Q: What chemical problem does this site pose for a binder? The target is a DUF4325 domain-containing protein from Paenibacillus, and the binder is a nanobody, with both chains numbered sequentially from the first residue shown.
Target sequence: MVMIKVIDHVNQCYSNSDGDVIRVLIAEYLGKGQKVSVSFDKIDSVSTSFVNSAFIDLLEVYTFDMIRQLLGFTDSSKSINDLIKKRFSFEVNERNTLLNV
Starting nanobody: QVQLQESGGGLVQAGGSLTLSCAVSGLISSIDAMGWFRQAPGKEREFVAAIYWSDGSTYYTDSVKGRFTISRDNAKNTVFLQMNSLKPEDTAVYYCAAEELWLFPYTPSPNFWDYWGQGTQVTVSS

Here is the predicted structure of the unmutated complex.
Amino acid sequence: MVMIKVIDHVNQCYSNSDGDVIRVLIAEYLGKGQKVSVSFDKIDSVSTSFVNSAFIDLLEVYTFDMIRQLLGFTDSSKSINDLIKKRFSFEVNERNTLLNV
Amino acid sequence: QVQLQESGGGLVQAGGSLTLSCAVSGLISSIDAMGWFRQAPGKEREFVAAIYWSDGSTYYTDSVKGRFTISRDNAKNTVFLQMNSLKPEDTAVYYCAAEELWLFPYTPSPNFWDYWGQGTQVTVSS
């Protein structure tokens, strides 16, 4: 399993372009079918824009099953985890248009 | 909304077996996964095993593969952890947990899980 430390690649987790940096790194491993863990060590908070571009936009290329089988998170606060979970839950429900919420 | 009650813990000699049970009540239809975590003295809570409610797919931490089995009953209100070939390092408080949307089964973090039981002690003597 490969680890990507967010702090090593971006100065802050605010903008879509911050998230794009992380998404490109993740996608290299997902494209090979390799497991990747994203570490939020020393990261206090992230924006919705960052989460969307870093993680949610992976759904444009990869299925949710593939993402949840290969992508993981470590050293993240509960608030960061809750935002990631909320964003994926919403997007998975939207893409699955035959289901009621 | 979801309530979890563990049972089956106790003292067992190394090499022995033990079965943990977790009774689930409340809004069971909202649950995507059930799992077991454990916390040894002085350590952080760690993932042991989990099962997806819909298709029964199972996941285990490496140290328990081949020795522990997670399962659910046909009534789907109880989850079991069968623990065989127990070792002293398996000594911990074992927690049942439930999750409405279980993401990332390869790096399961307790911070992603919403519902927890109170824990049951498992002690493995040499």
């Amino acid at each position: 399993m490969v680890m990507i430390k967010v702090i090593d690649h971006v100065n802050q987790c605010y903008s879509n372009s911050d998230g794009d940096v992380i998404r490109v790194l993740i996608a290299e491993y997902l494209g090979k079918g390799q497991k990747v863990s994203v570490s939020f060590d020393k990261i206090d908070s992230v924006s919705t824009s960052f989460v969307n571009s870093a993680f949610i936009d992976l759904l444009e290329v990869y299925t949710f099953d593939m993402i949840r089988q290969l992508l993981g998170f470590t050293d993240s606060s509960k608030s960061i985890n809750d935002l990631i979970k909320k964003r994926f839950s919403f997007e998975v429900n939207e893409r699955n248009t035959l289901l009621n919420v | 909304q979801v309530q979890l009650q563990e049972s089956g813990g106790g003292l067992v000699q190394a090499g022995g077996s033990l079965t943990l049970s977790c009774a689930v009540s409340g809004l069971i239809s909202s649950i995507d996964a059930m799992g077991w975590f454990r916390q040894a003295p002085g350590k952080e809570r760690e993932f042991v095993a989990a099962i997806y409610w819909s298709d029964g797919s199972t996941y285990y931490t490496d140290s328990v593969k081949g020795r522990f089995t997670i399962s659910r009953d046909n009534a789907k209100n109880t989850v079991f952890l069968q623990m065989n070939s127990l070792k002293p390092e398996d000594t911990a408080v074992y927690y049942c947990a439930a999750e409405e949307l279980w993401l990332f089964p390869y790096t399961p973090s307790p911070n992603f899980w919403d519902y927890w039981g109170q824990g049951t002690q498992v002690t493995v003597s040499s």

A: The site mixes grease with positive charge. The target's F64, L71, F73, I84 and F88 offer hydrophobic surface, while its R68, K78 and K85 stand close by and K35 lies further out. A binder has to bury the first group without leaving the second unsatisfied. The starting nanobody does most of this with CDR3, helped by D32 in CDR1 and Y52 in CDR2. Structures and outcomes alike are computed here, not measured, so whether any of these designs really binds is unknown.

Q: Take F104 in CDR3 first. Is the F104->L variant predicted to strengthen or weaken binding to the target?

A: Predicted to weaken it, so the starting design remains the incumbent. F104 lies against the target's R68, L71, G72, F73, I84 and F88, the broadest contact the nanobody makes. L104 has no reliably modelled placement. Leucine is also hydrophobic, but it is smaller and has no aromatic ring, so it probably fills this greasy surface less well.

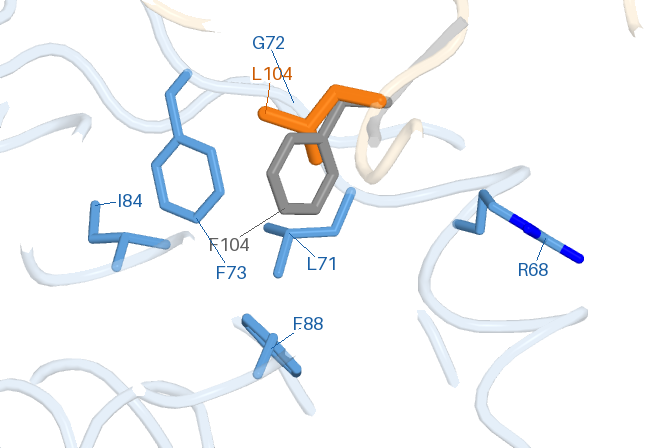
F104->L, with the old side chain in gray, the new one in orange and the target's R68, L71, G72, F73, I84 and F88 in blue. Throughout, dashed lines are the polar contacts of just the one model drawn; only those that persist from model to model count as bonds in the text.

Q: Next door is P105, also in CDR3. Does P105->F leave binding intact?

A: No, it is predicted to impair binding, and the incumbent stays. P105 rests on the target's R68, whereas the model cannot place F105 with confidence. An aromatic ring can often sit well against an arginine, so the contacts alone don't explain the loss. The much larger side chain may simply be hard to fit here.

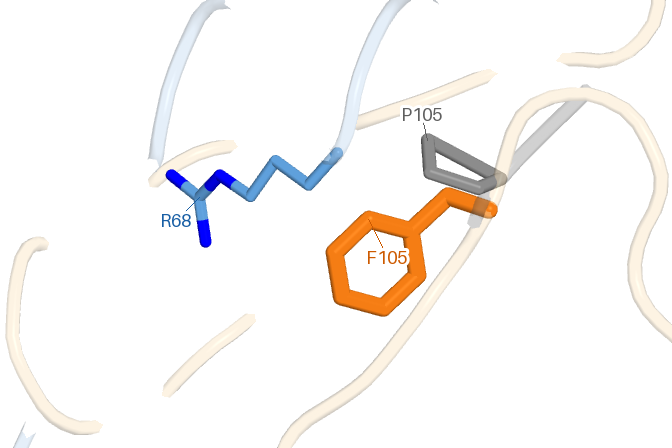
P105->F beside the target's R68.

Q: Now CDR1. Assess whether the D32->W variant is likely to gain or lose affinity for the target.

A: Likely to lose affinity, by this prediction, so the incumbent is again kept. D32 forms a salt bridge with the target's R68. Tryptophan has no negative charge to offer that arginine, which is the likeliest reason for the drop, though W32 itself is not confidently positioned.

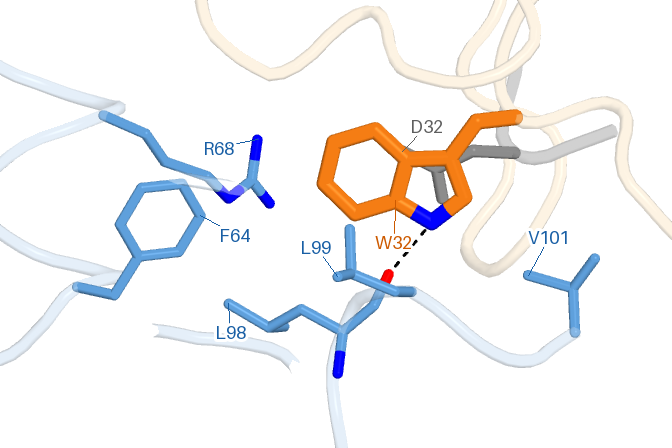
D32->W, drawn with the target's F64, R68, L98, L99 and V101.

Q: Back in CDR3, F112 is another aromatic. Is the F112->Y variant predicted to strengthen or weaken binding to the target?

A: Predicted to strengthen it, and this variant becomes the incumbent. F112 packs on the target's F73 and N81, and its backbone hydrogen-bonds to K85. Y112 keeps that backbone bond and the packing on N81, but exchanges F73 for the side of K85. Tyrosine keeps the ring and adds a polar hydroxyl, which plausibly suits surroundings made of an asparagine and a lysine.

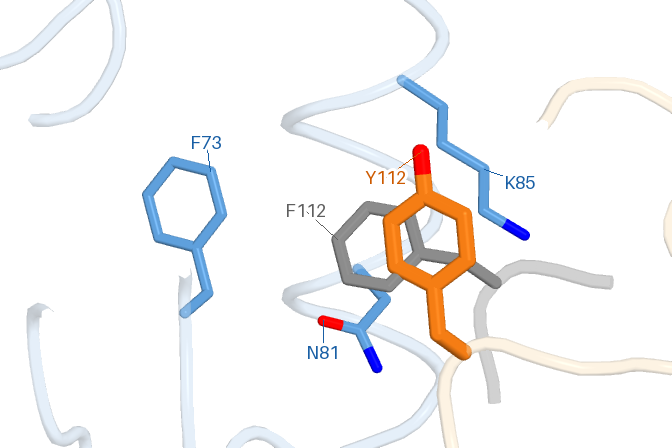
F112->Y, with the target's F73, N81 and K85.

Q: With Y112 in place, consider L103, in the middle of CDR3. Does L103->K leave binding intact?

A: No, it is predicted to impair binding badly, and the Y112 design stays the incumbent. L103 packs on the target's F64 and K85, while its backbone hydrogen-bonds to R68. The new lysine has no dependable pose. It would bring a positive charge to a spot already lined by K85 and R68, so repulsion, along with poorer burial against F64, is a reasonable inference.

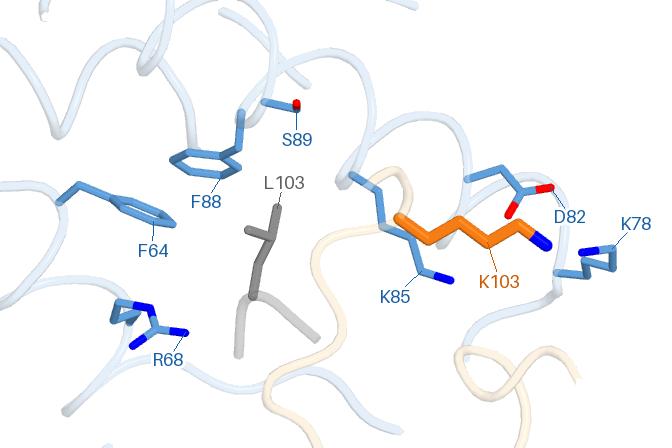
L103->K laid onto the earlier design's pose, with the target's F64, R68, K78, D82, K85, F88 and S89.

Q: Two substitutions together: Y59->G in CDR2 and W102->R in CDR3. Assess whether this variant is likely to gain or lose affinity for the target.

A: Likely to lose affinity, with a large predicted drop, so the incumbent is unchanged. Y59 makes only marginal contact with the target's Q69. W102 contributes a backbone hydrogen bond to R68, which a different side chain need not abolish. Neither new residue is placed with confidence. Adding a positive charge near R68 may hurt, but the two substitutions arrive together and the blame cannot be divided.

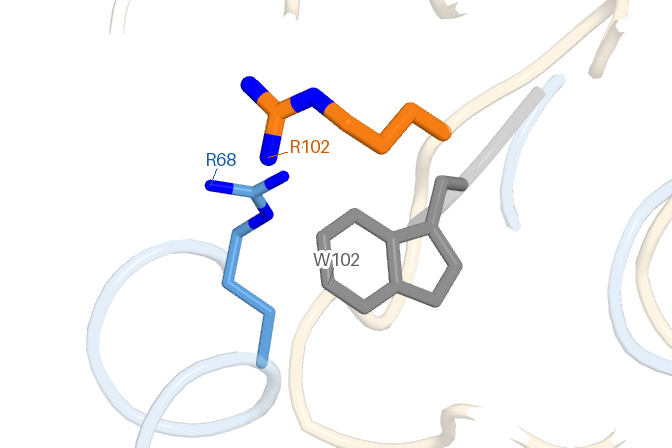
W102->R beside the target's R68.

Q: Another pair: Y59->P with Y112->N. Is this variant predicted to strengthen or weaken binding to the target?

A: Predicted to weaken it, and by a wide margin; the incumbent holds. Y59 is again the residue grazing Q69, while Y112 packs on the target's N81 and K85 and holds K85 through its backbone. Both replacements lack a trustworthy position. Asparagine has no ring to lay against N81 and K85, which may matter, but proline at 59 could also contribute, and this pair cannot separate them.

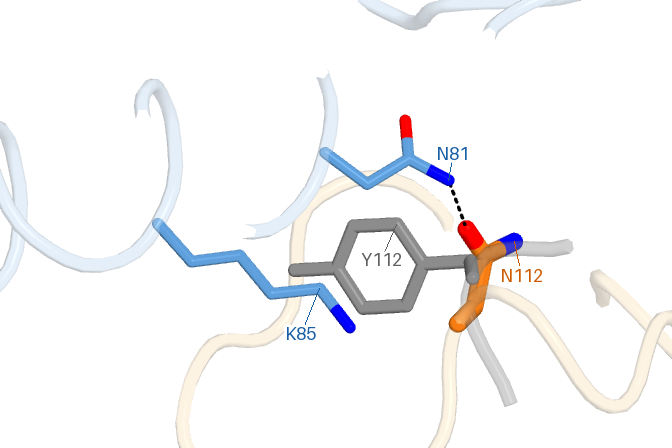
Y112->N, with the target's N81 and K85.

Q: E99 opens the contacting stretch of CDR3. Does E99->D leave binding intact?

A: No, it is predicted to impair binding, and the incumbent stays. E99 forms a salt bridge with the target's K85. Aspartate carries the same negative charge on a shorter side chain, so a likely explanation is that it reaches K85 less well. D99 has no confident placement to confirm this.

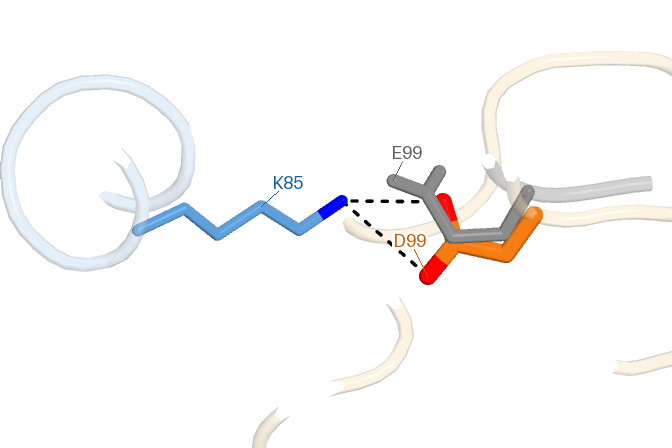
E99->D beside the target's K85.

Q: Y106 sits at the outer side of the CDR3 contact. Assess whether the Y106->D variant is likely to gain or lose affinity for the target.

A: Likely to lose affinity, on this prediction, so nothing changes in the incumbent. Y106 packs on the target's M1, K35 and Q69 and hydrogen-bonds to K35. An acid might seem attractive next to that lysine, yet D106 is not reliably located. Aspartate gives up the large aromatic surface, and its charge probably does not make up for that.

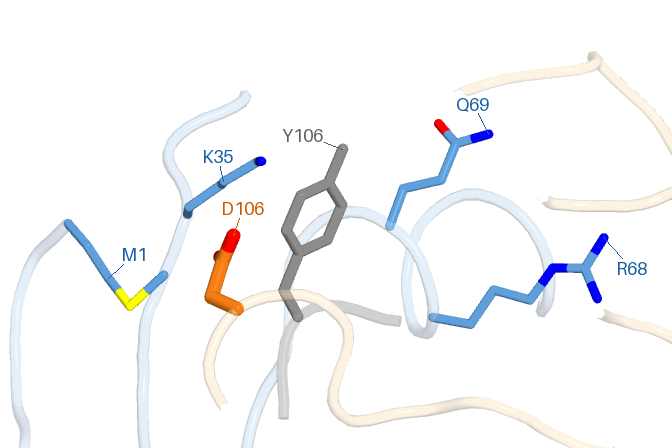
Y106->D, with the target's M1, K35, R68 and Q69.

Q: Return to position 112 with a single substitution. Is the Y112->Q variant predicted to strengthen or weaken binding to the target?

A: Predicted to weaken it, so Y112 is retained in the incumbent. The tyrosine's packing on the target's N81 and K85 is what a glutamine side chain would have to replace, and the model gives Q112 no firm position. Glutamine is polar but has no ring, suggesting that polarity alone is not enough here.

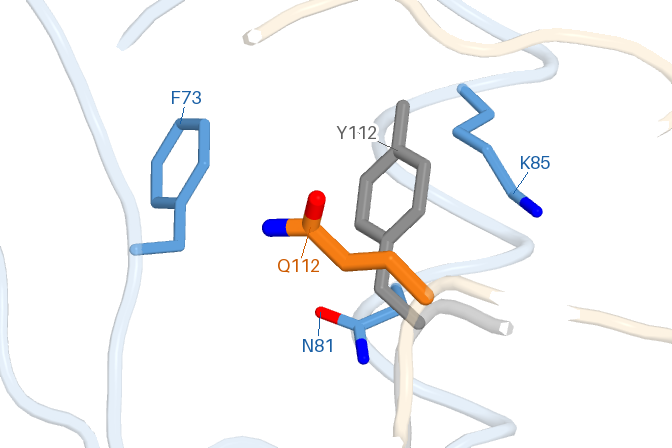
Y112->Q, with the target's F73, N81 and K85.

Q: And position 99 again. Does E99->H leave binding intact?

A: No, it is predicted to impair binding severely, more so than aspartate did, and the incumbent remains. The salt bridge between E99 and the target's K85 needs a negative charge, which histidine cannot supply. That is the simplest inference, since H99 is not confidently modelled.

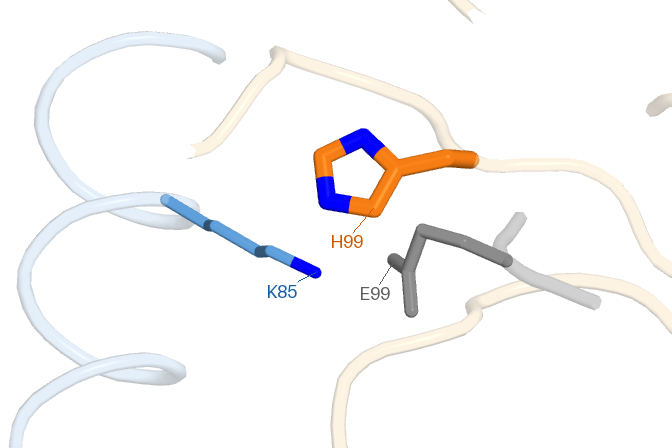
E99->H beside the target's K85.

Q: D114 is near the end of CDR3. Assess whether the D114->N variant is likely to gain or lose affinity for the target.

A: Likely to gain affinity, as predicted, and this variant becomes the incumbent, carrying Y112 and N114. In the previous incumbent, D114 forms a salt bridge with the target's K78 but also lies close to the target's D82, a like charge. N114 hydrogen-bonds to K78 instead. Asparagine is neutral, so the gain may come from easing the repulsion with D82 while keeping a link to K78.

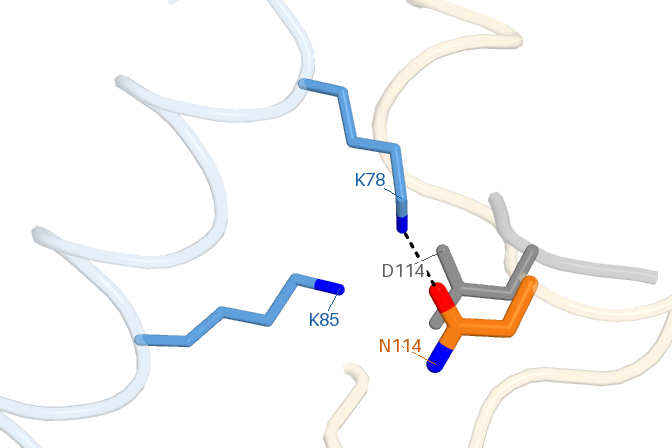
D114->N, with the target's K78 and K85.

Q: Now Y52 in CDR2. Is the Y52->Q variant predicted to strengthen or weaken binding to the target?

A: Neither; predicted binding stays about the same, and the incumbent keeps Y52. Tyrosine and glutamine both hydrogen-bond to the target's R68, which probably accounts for the tie. Elsewhere in the model, L101 and L103 pick up packing, on K85 and S89 between them, while P108 loses its contact with T74 and N111 its hydrogen bond to the backbone of S76.

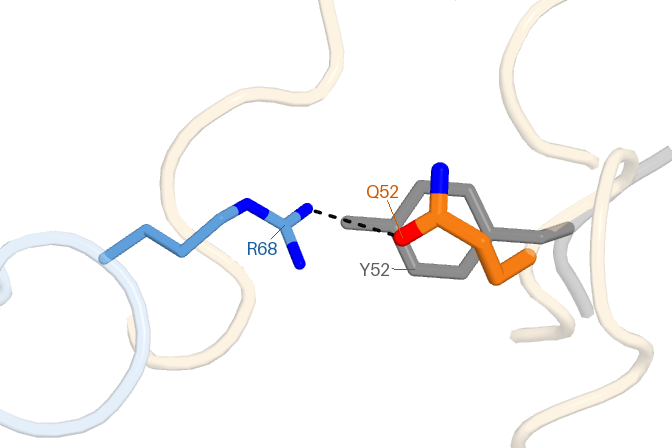
Y52->Q beside the target's R68.

Q: Two CDR3 substitutions at once: F104->V and N114->E. Does this variant leave binding intact?

A: No, it is predicted to impair binding heavily, and the incumbent stands. F104 packs on the target's F64, R68, F73, I84 and F88, and N114 hydrogen-bonds to K78. Neither V104 nor E114 has a dependable pose. Valine is much smaller than phenylalanine and lacks its ring, so lost burial is a plausible cause, but this pair does not show what E114 does by itself.

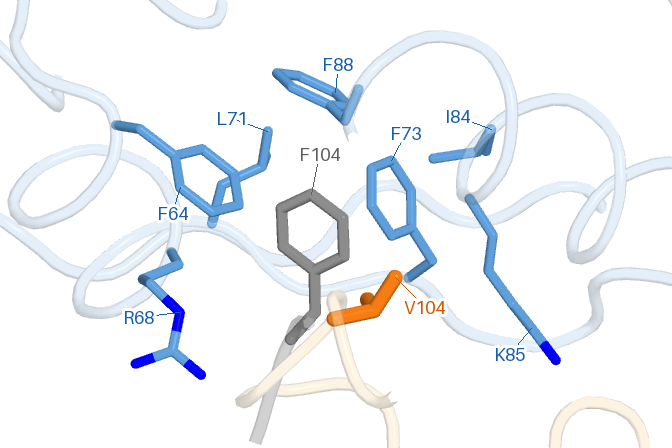
F104->V laid onto the earlier design's pose, with the target's F64, R68, L71, F73, I84, K85 and F88.

Q: L103 once more, this time staying hydrophobic. Assess whether the L103->V variant is likely to gain or lose affinity for the target.

A: Likely to lose affinity, and by a large predicted amount, so L103 stays in the incumbent. Leucine packs on the target's F64 and K85, with its backbone bonded to R68. Valine is still greasy but smaller, and perhaps falls short of that surface. V103 cannot be placed confidently, so the reason remains tentative.

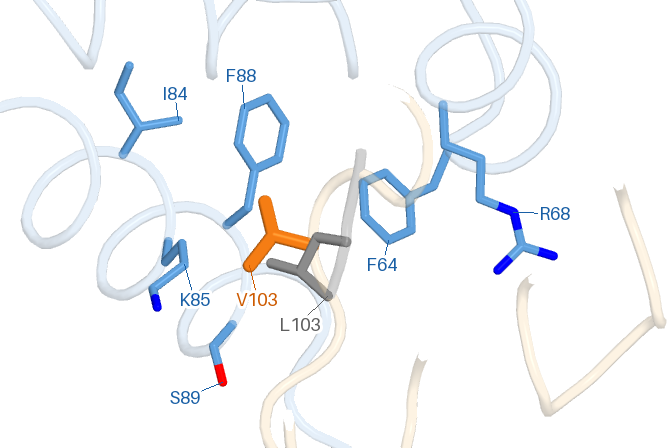
L103->V, with the target's F64, R68, I84, K85, F88 and S89.

Q: One more pair: Y112->W with N114->E. Is this variant predicted to strengthen or weaken binding to the target?

A: Predicted to strengthen it, and it replaces the incumbent. W112 keeps the packing on the target's N81 and K85 and the backbone bond to K85, and adds packing on I84. E114 turns the hydrogen bond with K78 into a salt bridge. L101 also gains packing on K85, while F104 gives up I84. A larger aromatic and a restored negative charge both suit these neighbours, but the substitutions come together, so the credit stays shared.

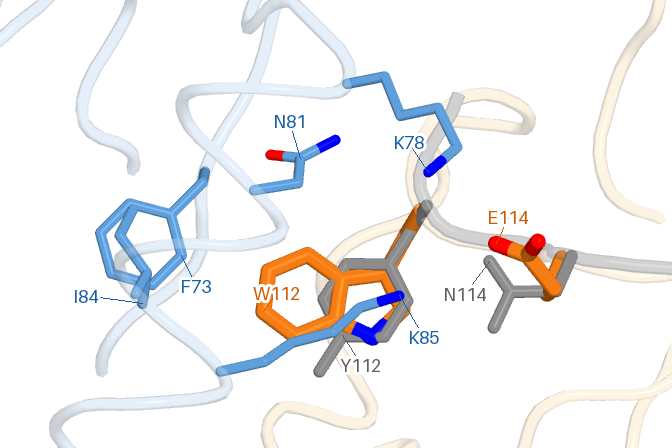
Y112->W and N114->E, with the target's F73, K78, N81, I84 and K85.

Q: Which design finishes as the overall best?

A: That last variant does. It differs from the starting nanobody at two positions, with W112 in place of F112 and E114 in place of D114. Its predicted binding is far better than the start's, though confidence in the modelled interface is only moderate.
Final nanobody: QVQLQESGGGLVQAGGSLTLSCAVSGLISSIDAMGWFRQAPGKEREFVAAIYWSDGSTYYTDSVKGRFTISRDNAKNTVFLQMNSLKPEDTAVYYCAAEELWLFPYTPSPNWWEYWGQGTQVTVSS

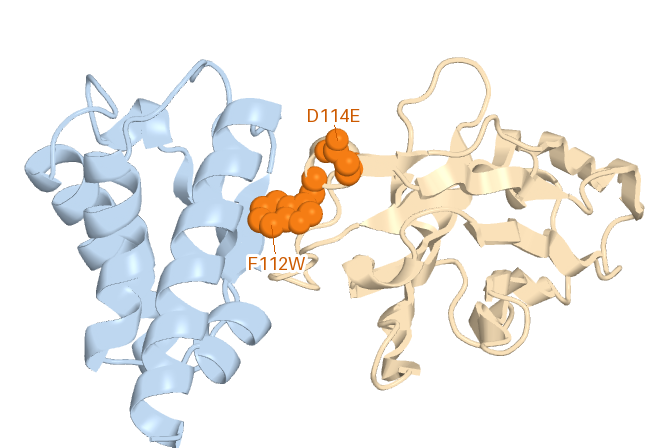
The whole final complex, target in pale blue and nanobody in pale orange, with the side chains that differ from the start as orange spheres.

Q: What, then, does this target want from a binder?

A: The predictions favor a CDR3 that buries hydrophobic side chains and sets acids against lysines. Position 104 wants a full phenylalanine over the target's F64, F73 and F88: leucine is predicted to be worse, and valine fails badly in a pair. Position 103 wants leucine, since both lysine and the smaller valine cost a great deal.

Position 112 wants an aromatic, preferably one with some polar character, beside N81 and K85. Tyrosine is predicted to beat phenylalanine, and tryptophan does well alongside E114, while glutamine, and asparagine in a pair, do poorly. Position 99 wants glutamate for K85; shortening it hurts, and removing its charge hurts more. Position 114 wants a partner for K78. Asparagine improves on aspartate, and glutamate appears in the best design, though its own share is unproven.

Around R68, proline at 105 is favored over phenylalanine, and position 52 accepts tyrosine or glutamine, both able to hydrogen-bond. D32 is better kept than changed to tryptophan, although its salt bridge is absent from the final model. Y106 is worth keeping for its aromatic surface near K35 and Q69. Above all, avoid trimming the buried hydrophobics, and avoid placing positive charge beside R68 and K85.